User: The target is 6-phosphofructokinase from Priestia, possibly just one domain of it.

Target sequence: MMKLGVLTSGGDAPGMNAAIRAVVKTAVYHNMEVMGIEGGYQGLIEGKLYRLTSTDVDYIADKGGTFLKTSRCPEFMKESGRIKALSILKDYGINHLGVIGGEGSCKGTQNLHQLGVIVIGIP

Starting minibinder: RSMRVRVTIPKGVDKDDVYAAKYDVVPLILDIFLKSEDDEDAWTKDVLEELKKKIKKALSEALGEDEDDIDVDIEVVP

In silico complex, binder last:
Amino acid sequence: MMKLGVLTSGGDAPGMNAAIRAVVKTAVYHNMEVMGIEGGYQGLIEGKLYRLTSTDVDYIADKGGTFLKTSRCPEFMKESGRIKALSILKDYGINHLGVIGGEGSCKGTQNLHQLGVIVIGIP
Amino acid sequence: RSMRVRVTIPKGVDKDDVYAAKYDVVPLILDIFLKSEDDEDAWTKDVLEELKKKIKKALSEALGEDEDDIDVDIEVVP
Repeated sequence: MMKLGVLTSGGDAPGMNAAIRAVVKTAVYHNMEVMGIEGGYQGLIEGKLYRLTSTDVDYIADKGGTFLKTSRCPEFMKESGRIKALSILKDYGINHLGVIGGEGSCKGTQNLHQLGVIVIGIP
Repeated sequence: RSMRVRVTIPKGVDKDDVYAAKYDVVPLILDIFLKSEDDEDAWTKDVLEELKKKIKKALSEALGEDEDDIDVDIEVVP
């Protein structure tokens, strides 16, 4: 069973919830389980992950902000934080990570590439 | 391996149009991204160029902007 983790990163941007909904619906179409990560990279490191079903996201598109929330995570900017994040993702059986928003620096996901990371930066 | 899709759009675009655009574009990206599990050739230059064209077209239609004013950058990280 393939699992996709999804988080939002960076400041508020229009359509974050629409993007989250699209990710969940598309992943489910591909027979994947989706794990929502609350609070961005900080929530990931703290282990704040929960399953998102197709129905969990049916009503979020017209809400403001981001359904998953965001938070700054200075620890993730360090290699030790990224390795910790990788360990947690593996413990949940997550083999793909979707990152929505922010600049999504390619160096910001170093150490995680073995999972298959997709960073989607649409302003 | 990893993929990064960055989009640049003109300033002053209506937020509601951006909402619709994100809903249309994300499936295009994810469909390609997820195919990497079964096919080493899924992320060829031709496939990624076609993805860029589809993203530009979808954004142009959703935002009412010229495709030439929309930039899409796709980076693959092994």

All structures and binding effects here are inferred by computation rather than observed.

What happens with p.Leu34Asn and p.Glu75Lys? The binder's Leu34 rests against the target's His30, Met32 and His96, and its Glu75 against target Cys106.

Reply: Predicted binding is greatly reduced, and no reliable pose emerges. Asparagine may be too polar to replace leucine, though the charge reversal could also matter. The starting sequence remains the working design.

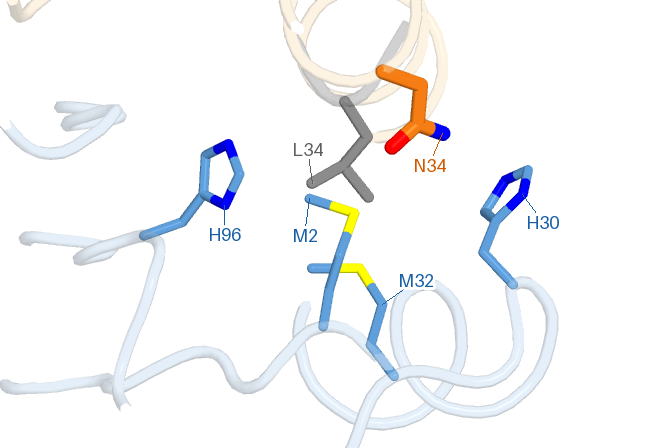
The replacement p.Leu34Asn near target His30, Met32 and His96, with the old side chain gray, the new one orange and target residues blue. In every panel, a dashed line is a polar contact in that particular model; some don't hold up in repeat predictions, and the text doesn't count them.

User: What about p.Phe33Tyr? This helix residue lies against the target's His96, Gly116, Val117 and Ile118.

Reply: Predicted affinity increases, making this the working design. Tyrosine keeps those contacts and hydrogen-bonds to target His96 and the backbone of Gly116 and Val117. Its hydroxyl probably satisfies polar groups beside the ring without sacrificing packing.

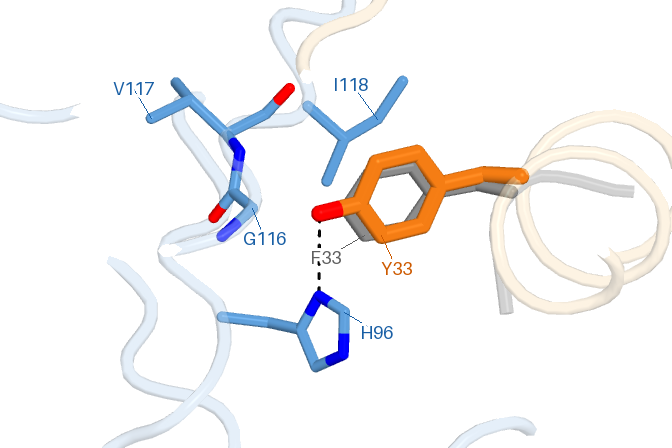
p.Phe33Tyr with target His96, Gly116, Val117 and Ile118.

User: And p.Val5Asp with p.Lys15Met? Binder Val5 pairs through its backbone with target Val119 and Gly121, while Lys15 touches target Pro14.

Reply: Predicted affinity falls sharply, with no dependable placement. Aspartate favors strands poorly and may disrupt the pairing, but its effect is not isolated.

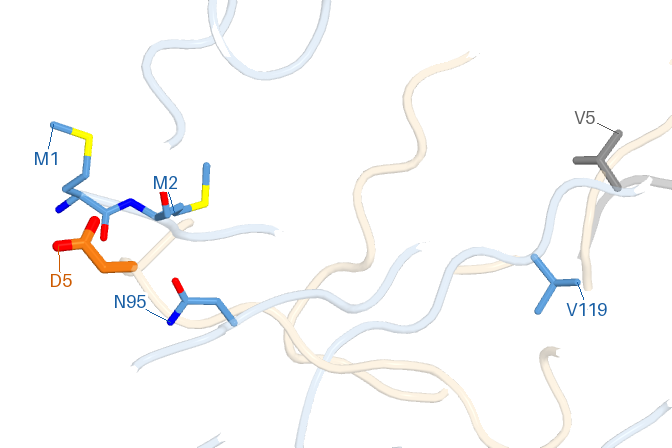
p.Val5Asp overlaid on the earlier pose, near target Met2, Asn95 and Val119.

User: How do p.Val26Met and p.Asp31Gln fare? Val26 meets the target's Ala19, Ala22 and Val23, and Asp31 hydrogen-bonds to its His30.

Reply: Predicted binding is much reduced, and the pose is uncertain. Methionine may crowd the target helix, and glutamine removes a potentially useful charge.

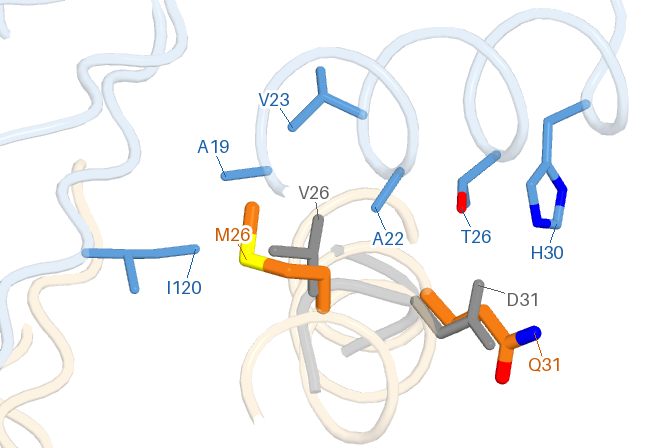
p.Val26Met and p.Asp31Gln with target Ala19, Ala22, Val23 and His30.

User: What of p.Pro27His and p.Leu34Gln? Pro27 touches target Ala22, and Leu34 covers target His30 and Met32.

Reply: Predicted affinity is far lower, without a trustworthy pose. Both mutants with a polar amide at binder position 34 suffer, suggesting a hydrophobic preference, although each carries another replacement.

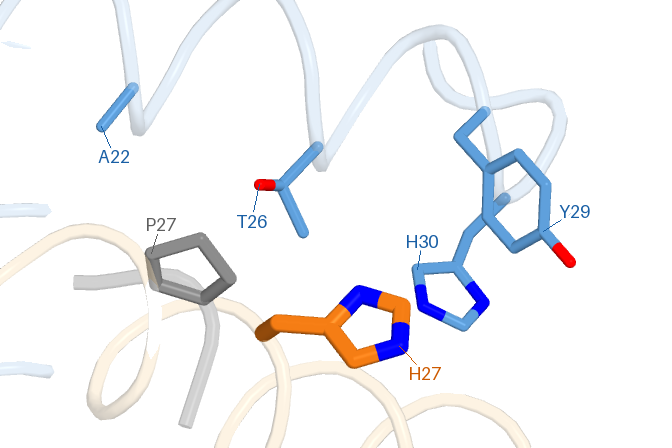
p.Pro27His near target Ala22, Thr26 and His30.

User: Consider p.Val26Leu with p.Glu37Gly. Val26 faces target Ala19, Ala22 and Val23; Glu37 contacts target Met2 and hydrogen-bonds to His96.

Reply: Predicted affinity drops steeply, and the binder cannot be placed reliably. Leucine may be too bulky here, while glycine cannot make that side-chain bond and may loosen the helix.

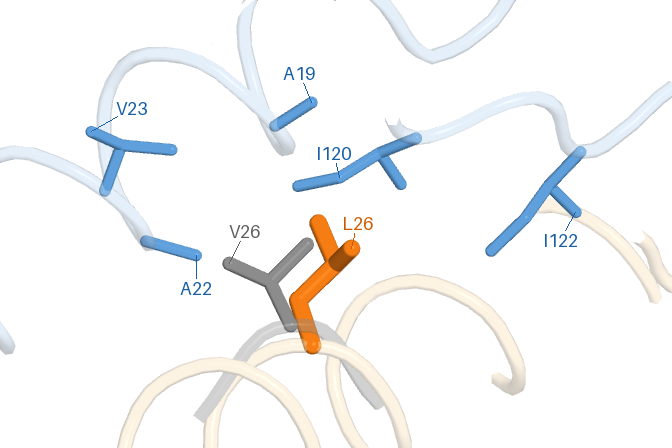
p.Val26Leu with target Ala19, Ala22, Val23 and Ile120.

User: What about p.Tyr33Leu and p.Glu37Tyr? Both original residues hydrogen-bond to target His96, and Tyr33 also bonds to the target's strand backbone.

Reply: Predicted binding is severely reduced, with no convincing pose. Losing the ring and hydroxyl at binder position 33 together with the neighboring carboxylate plausibly dismantles the network around target His96.

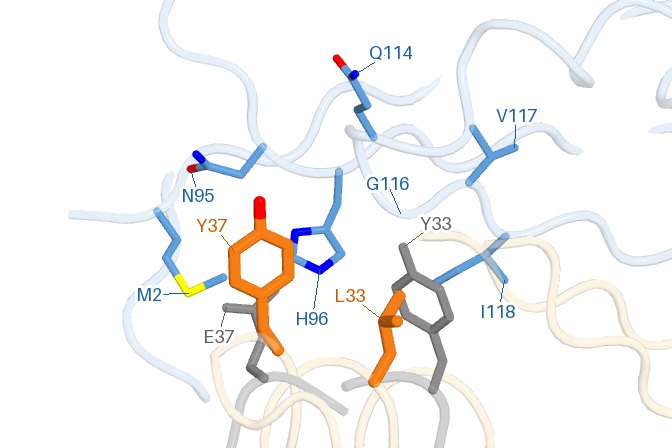
p.Tyr33Leu and p.Glu37Tyr near target Met2, His96, Gly116 and Val117.

User: And p.Pro78Asn? This terminal proline has no lasting target contact.

Reply: Predicted binding is essentially unchanged. Asparagine also stays clear of the target, which probably explains the indifference. The working design keeps proline.

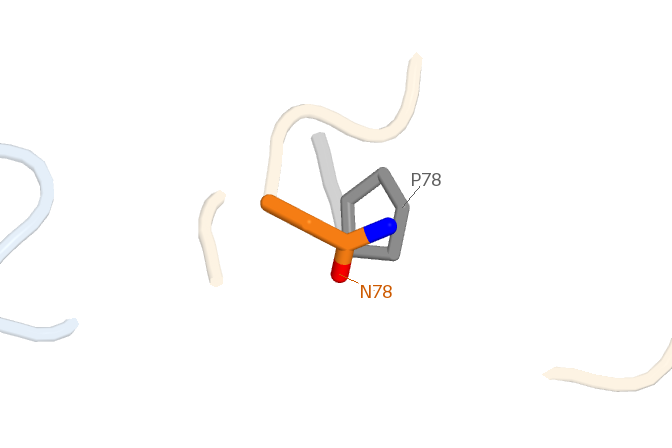
p.Pro78Asn, with no target residue close enough to show.

User: How about p.Tyr19Trp with p.Ile29Gln? Tyr19 touches target Ala18 and Ala61, and Ile29 sits on target Ile118 and Ile120.

Reply: Predicted affinity is much lower, and the pose is unresolved. Glutamine likely suits those nonpolar isoleucines poorly, though tryptophan's bulk could contribute.

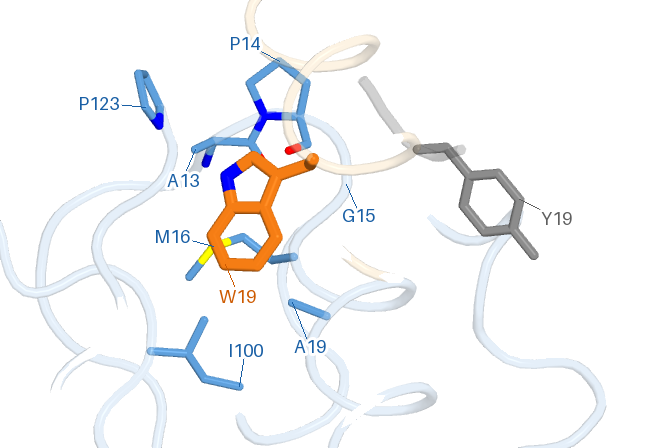
p.Tyr19Trp overlaid on the earlier pose, near target Pro14, Gly15 and Ala19.

User: What happens with p.Tyr19Asp and p.Pro27Arg? Tyr19 contacts the target's Ala18 and Ala61, and Pro27 its Ala22.

Reply: Predicted binding is improved, and both enter the working design. Asp19 only grazes target Gly15 and Ala18, while Arg27 leans on target Thr26. Removing a proline may steady the binder's helix, but neither replacement can be credited separately.

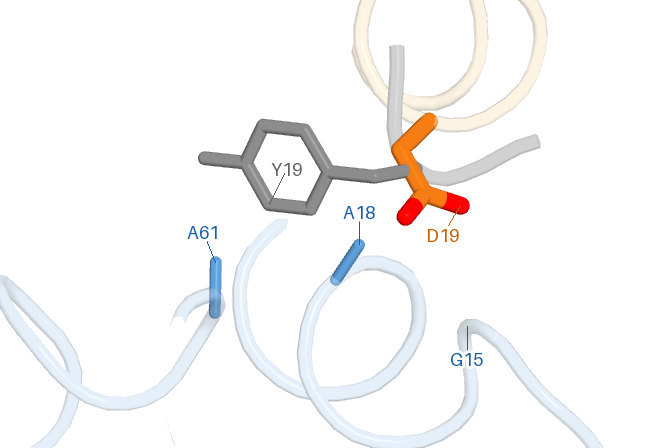
p.Tyr19Asp with target Gly15, Ala18 and Ala61.

User: And p.Arg6Ile with p.Tyr33Ser? Arg6 brushes target Glu103 and Gly121, while Tyr33 packs and hydrogen-bonds at target His96, Gly116 and Val117.

Reply: Predicted affinity decreases greatly. Ile6 has no stable contact, Ser33 moves to target Ile120, and the binder's first strand slips along its target partner. Serine has a hydroxyl but probably lacks the reach and bulk to anchor the original pose.

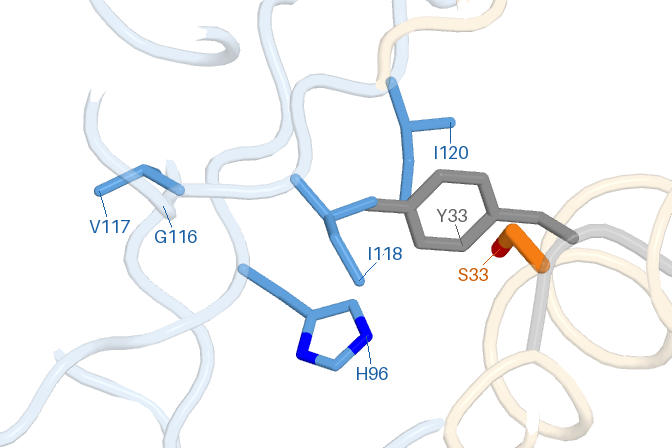
p.Tyr33Ser with target His96, Val117, Ile118 and Ile120.

User: What about p.Asp19Ser and p.Leu30Asn? Asp19 skims target Gly15 and Ala18; Leu30 nestles against target Val23, Thr26 and Ile118.

Reply: Predicted binding is strongly reduced, leaving no credible pose. Putting a polar amide into leucine's largely hydrophobic site seems the likelier cause.

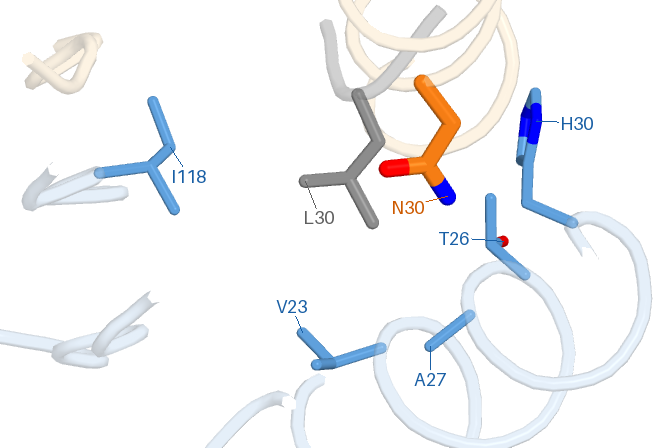
p.Leu30Asn overlaid on the earlier pose, near target Val23, Thr26 and Ile118.

User: How do p.Val25Ala and p.Asp31Glu fare? Val25 touches target Ile122, and Asp31 hydrogen-bonds to target His30.

Reply: Predicted affinity is higher, so the working design takes both. Ala25 scarcely reaches Ile122, while Glu31 keeps the His30 bond and adds packing against it and target Thr26. Glutamate's length may help, and both new residues favor helices, but their contributions are not separated.

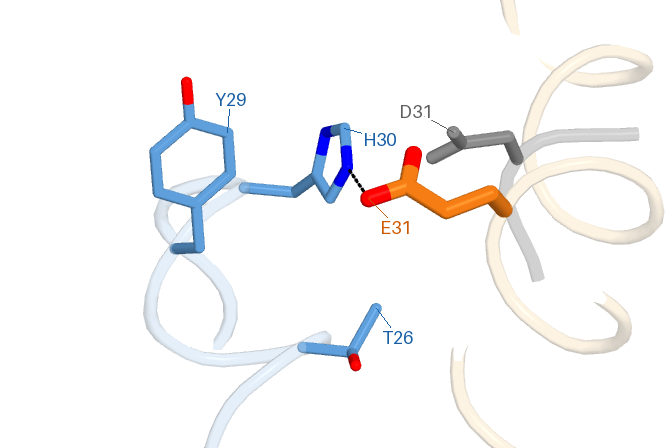
p.Asp31Glu with target Thr26, Tyr29 and His30.

User: What of p.Val26Ala with p.Leu34Ile? Val26 now contacts target Ala19, Ala22 and Ile120, and Leu34 target His30 and Met32.

Reply: Predicted affinity decreases. Ile34 retains its partners, but Ala26 loses target Ala22, suggesting that alanine underfills this site.

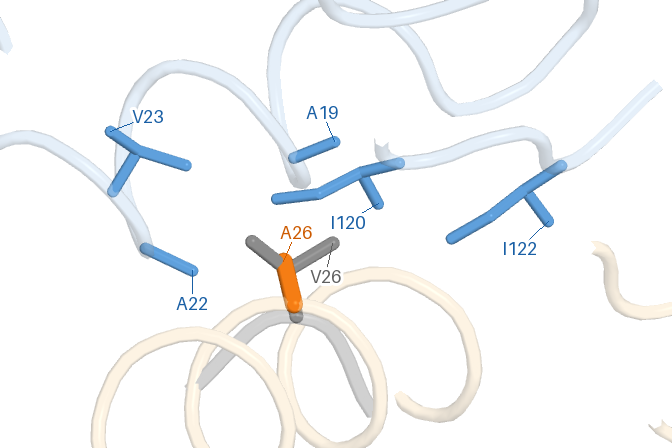
p.Val26Ala with target Ala19, Ala22 and Ile120.

User: And p.Ile29Thr with p.Val47Gly? Ile29 lies on target Ile118 and Ile120; Val47, in the binder's second helix, has no persistent target contact.

Reply: Predicted binding is greatly reduced. Thr29 keeps only Ile120, and Gly47 remains off the interface. Threonine offers less nonpolar surface, and glycine may destabilize the binder's fold.

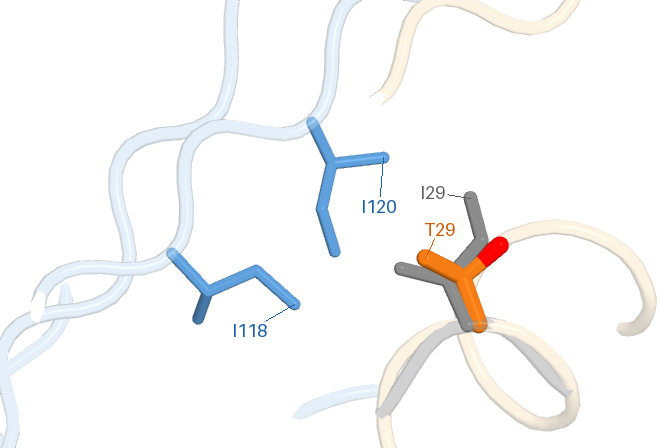
p.Ile29Thr with target Ile118 and Ile120.

User: What about p.Val26Ala with p.Val77Thr? Val26 meets target Ala19, Ala22 and Ile120, while Val77 has no regular partner on the target.

Reply: Predicted affinity is far lower. Ala26 again loses Ala22, Thr77 makes no lasting contact, and binder Ser2 loses its hydrogen bonds to target His113 and Val117. The results at position 26 suggest a narrow size preference, though the local contacts do not explain this steeper drop.

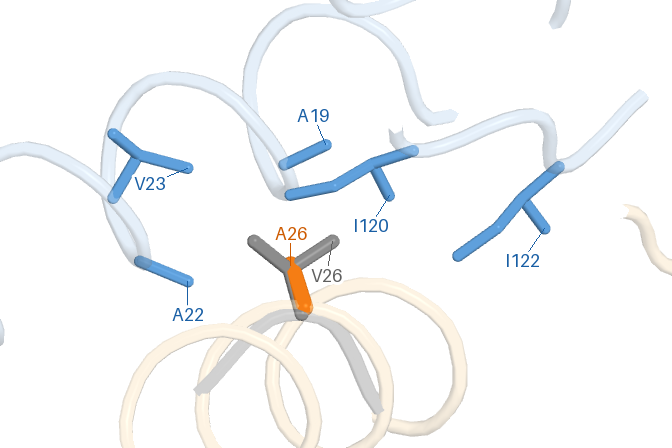
p.Val26Ala with target Ala19, Ala22, Val23 and Ile120.

User: How about p.Thr8Val and p.Ile29Thr? Thr8 has no consistent target contact, and Ile29 covers target Ile118 and Ile120.

Reply: Predicted affinity is lower. Val8 just brushes target Pro123, and Thr29 keeps both isoleucines. Placing a hydroxyl against them may be costly even when contact persists.

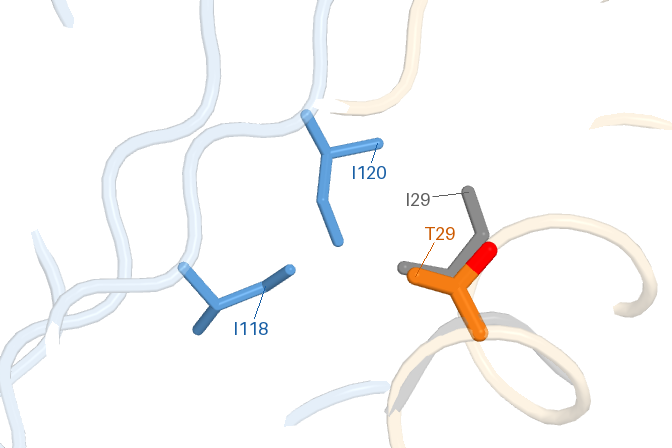
p.Ile29Thr beside target Ile118 and Ile120.

User: And p.Val18Ala with p.Ile29Met? Val18 rests on target Pro14, and Ile29 on target Ile118 and Ile120.

Reply: Predicted affinity falls substantially. Ala18 loses its contact, and Met29 keeps only Ile120. Isoleucine's branched shape may matter alongside its hydrophobicity, although the loss at Pro14 could also be responsible.

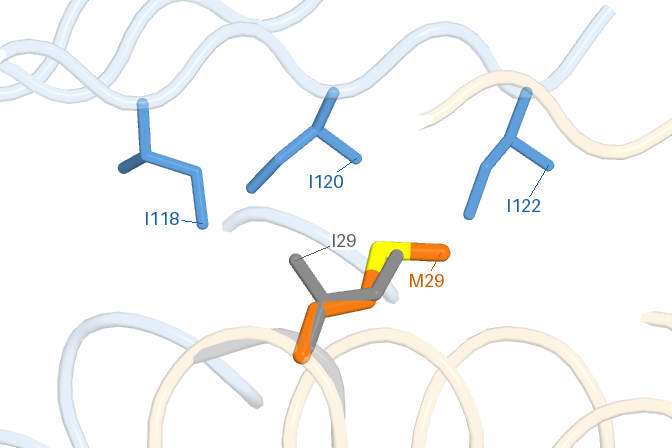
p.Ile29Met with target Ile118, Ile120 and Ile122.

User: Which design is best overall, and what does this target want?

Reply: The working design with p.Tyr19Asp, p.Val25Ala, p.Pro27Arg, p.Asp31Glu and p.Phe33Tyr is best. Its predicted affinity is far higher than the starting design's, and its interface is confidently modelled.

Final sequence: RSMRVRVTIPKGVDKDDVDAAKYDAVRLILEIYLKSEDDEDAWTKDVLEELKKKIKKALSEALGEDEDDIDVDIEVVP

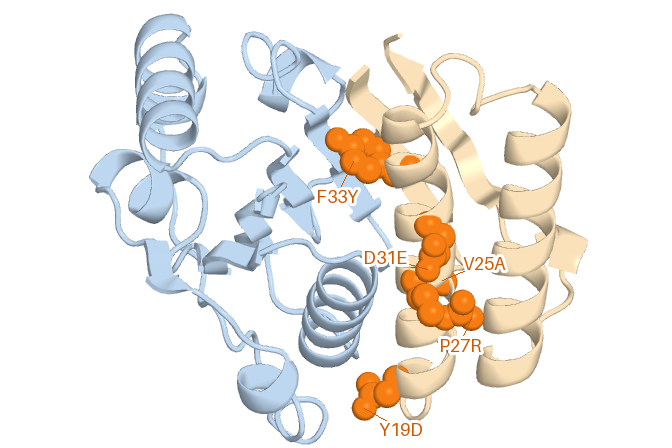
The final complex, with the target pale blue, the binder pale orange and side chains differing from the start as orange spheres.

The predictions favor a binder strand whose Met3, Val5 and Val7 backbones pair with target Val117, Val119 and Gly121, beside a helix with a closely fitted hydrophobic face. That face uses Val26 against target Ala19, Ala22 and Ile120, Ile29 against Ile118 and Ile120, Leu30 against Val23 and Thr26, and Leu34 against His30 and Met32.

Binder Tyr33 has the clearest individual support, combining ring packing with hydrogen bonds to target His96 and the nearby backbone. Around it, the predictions favor binder Glu31 at target His30 and Glu37 at His96, with small residues tolerated at binder positions 19 and 25 and arginine rather than proline at 27.

Most evidence comes from paired replacements, so single-position preferences are tentative. The predictions argue against polar residues on the hydrophobic face, resizing Val26, losing the ring at position 33, aspartate within the pairing strand, and glycine in the binder's helices.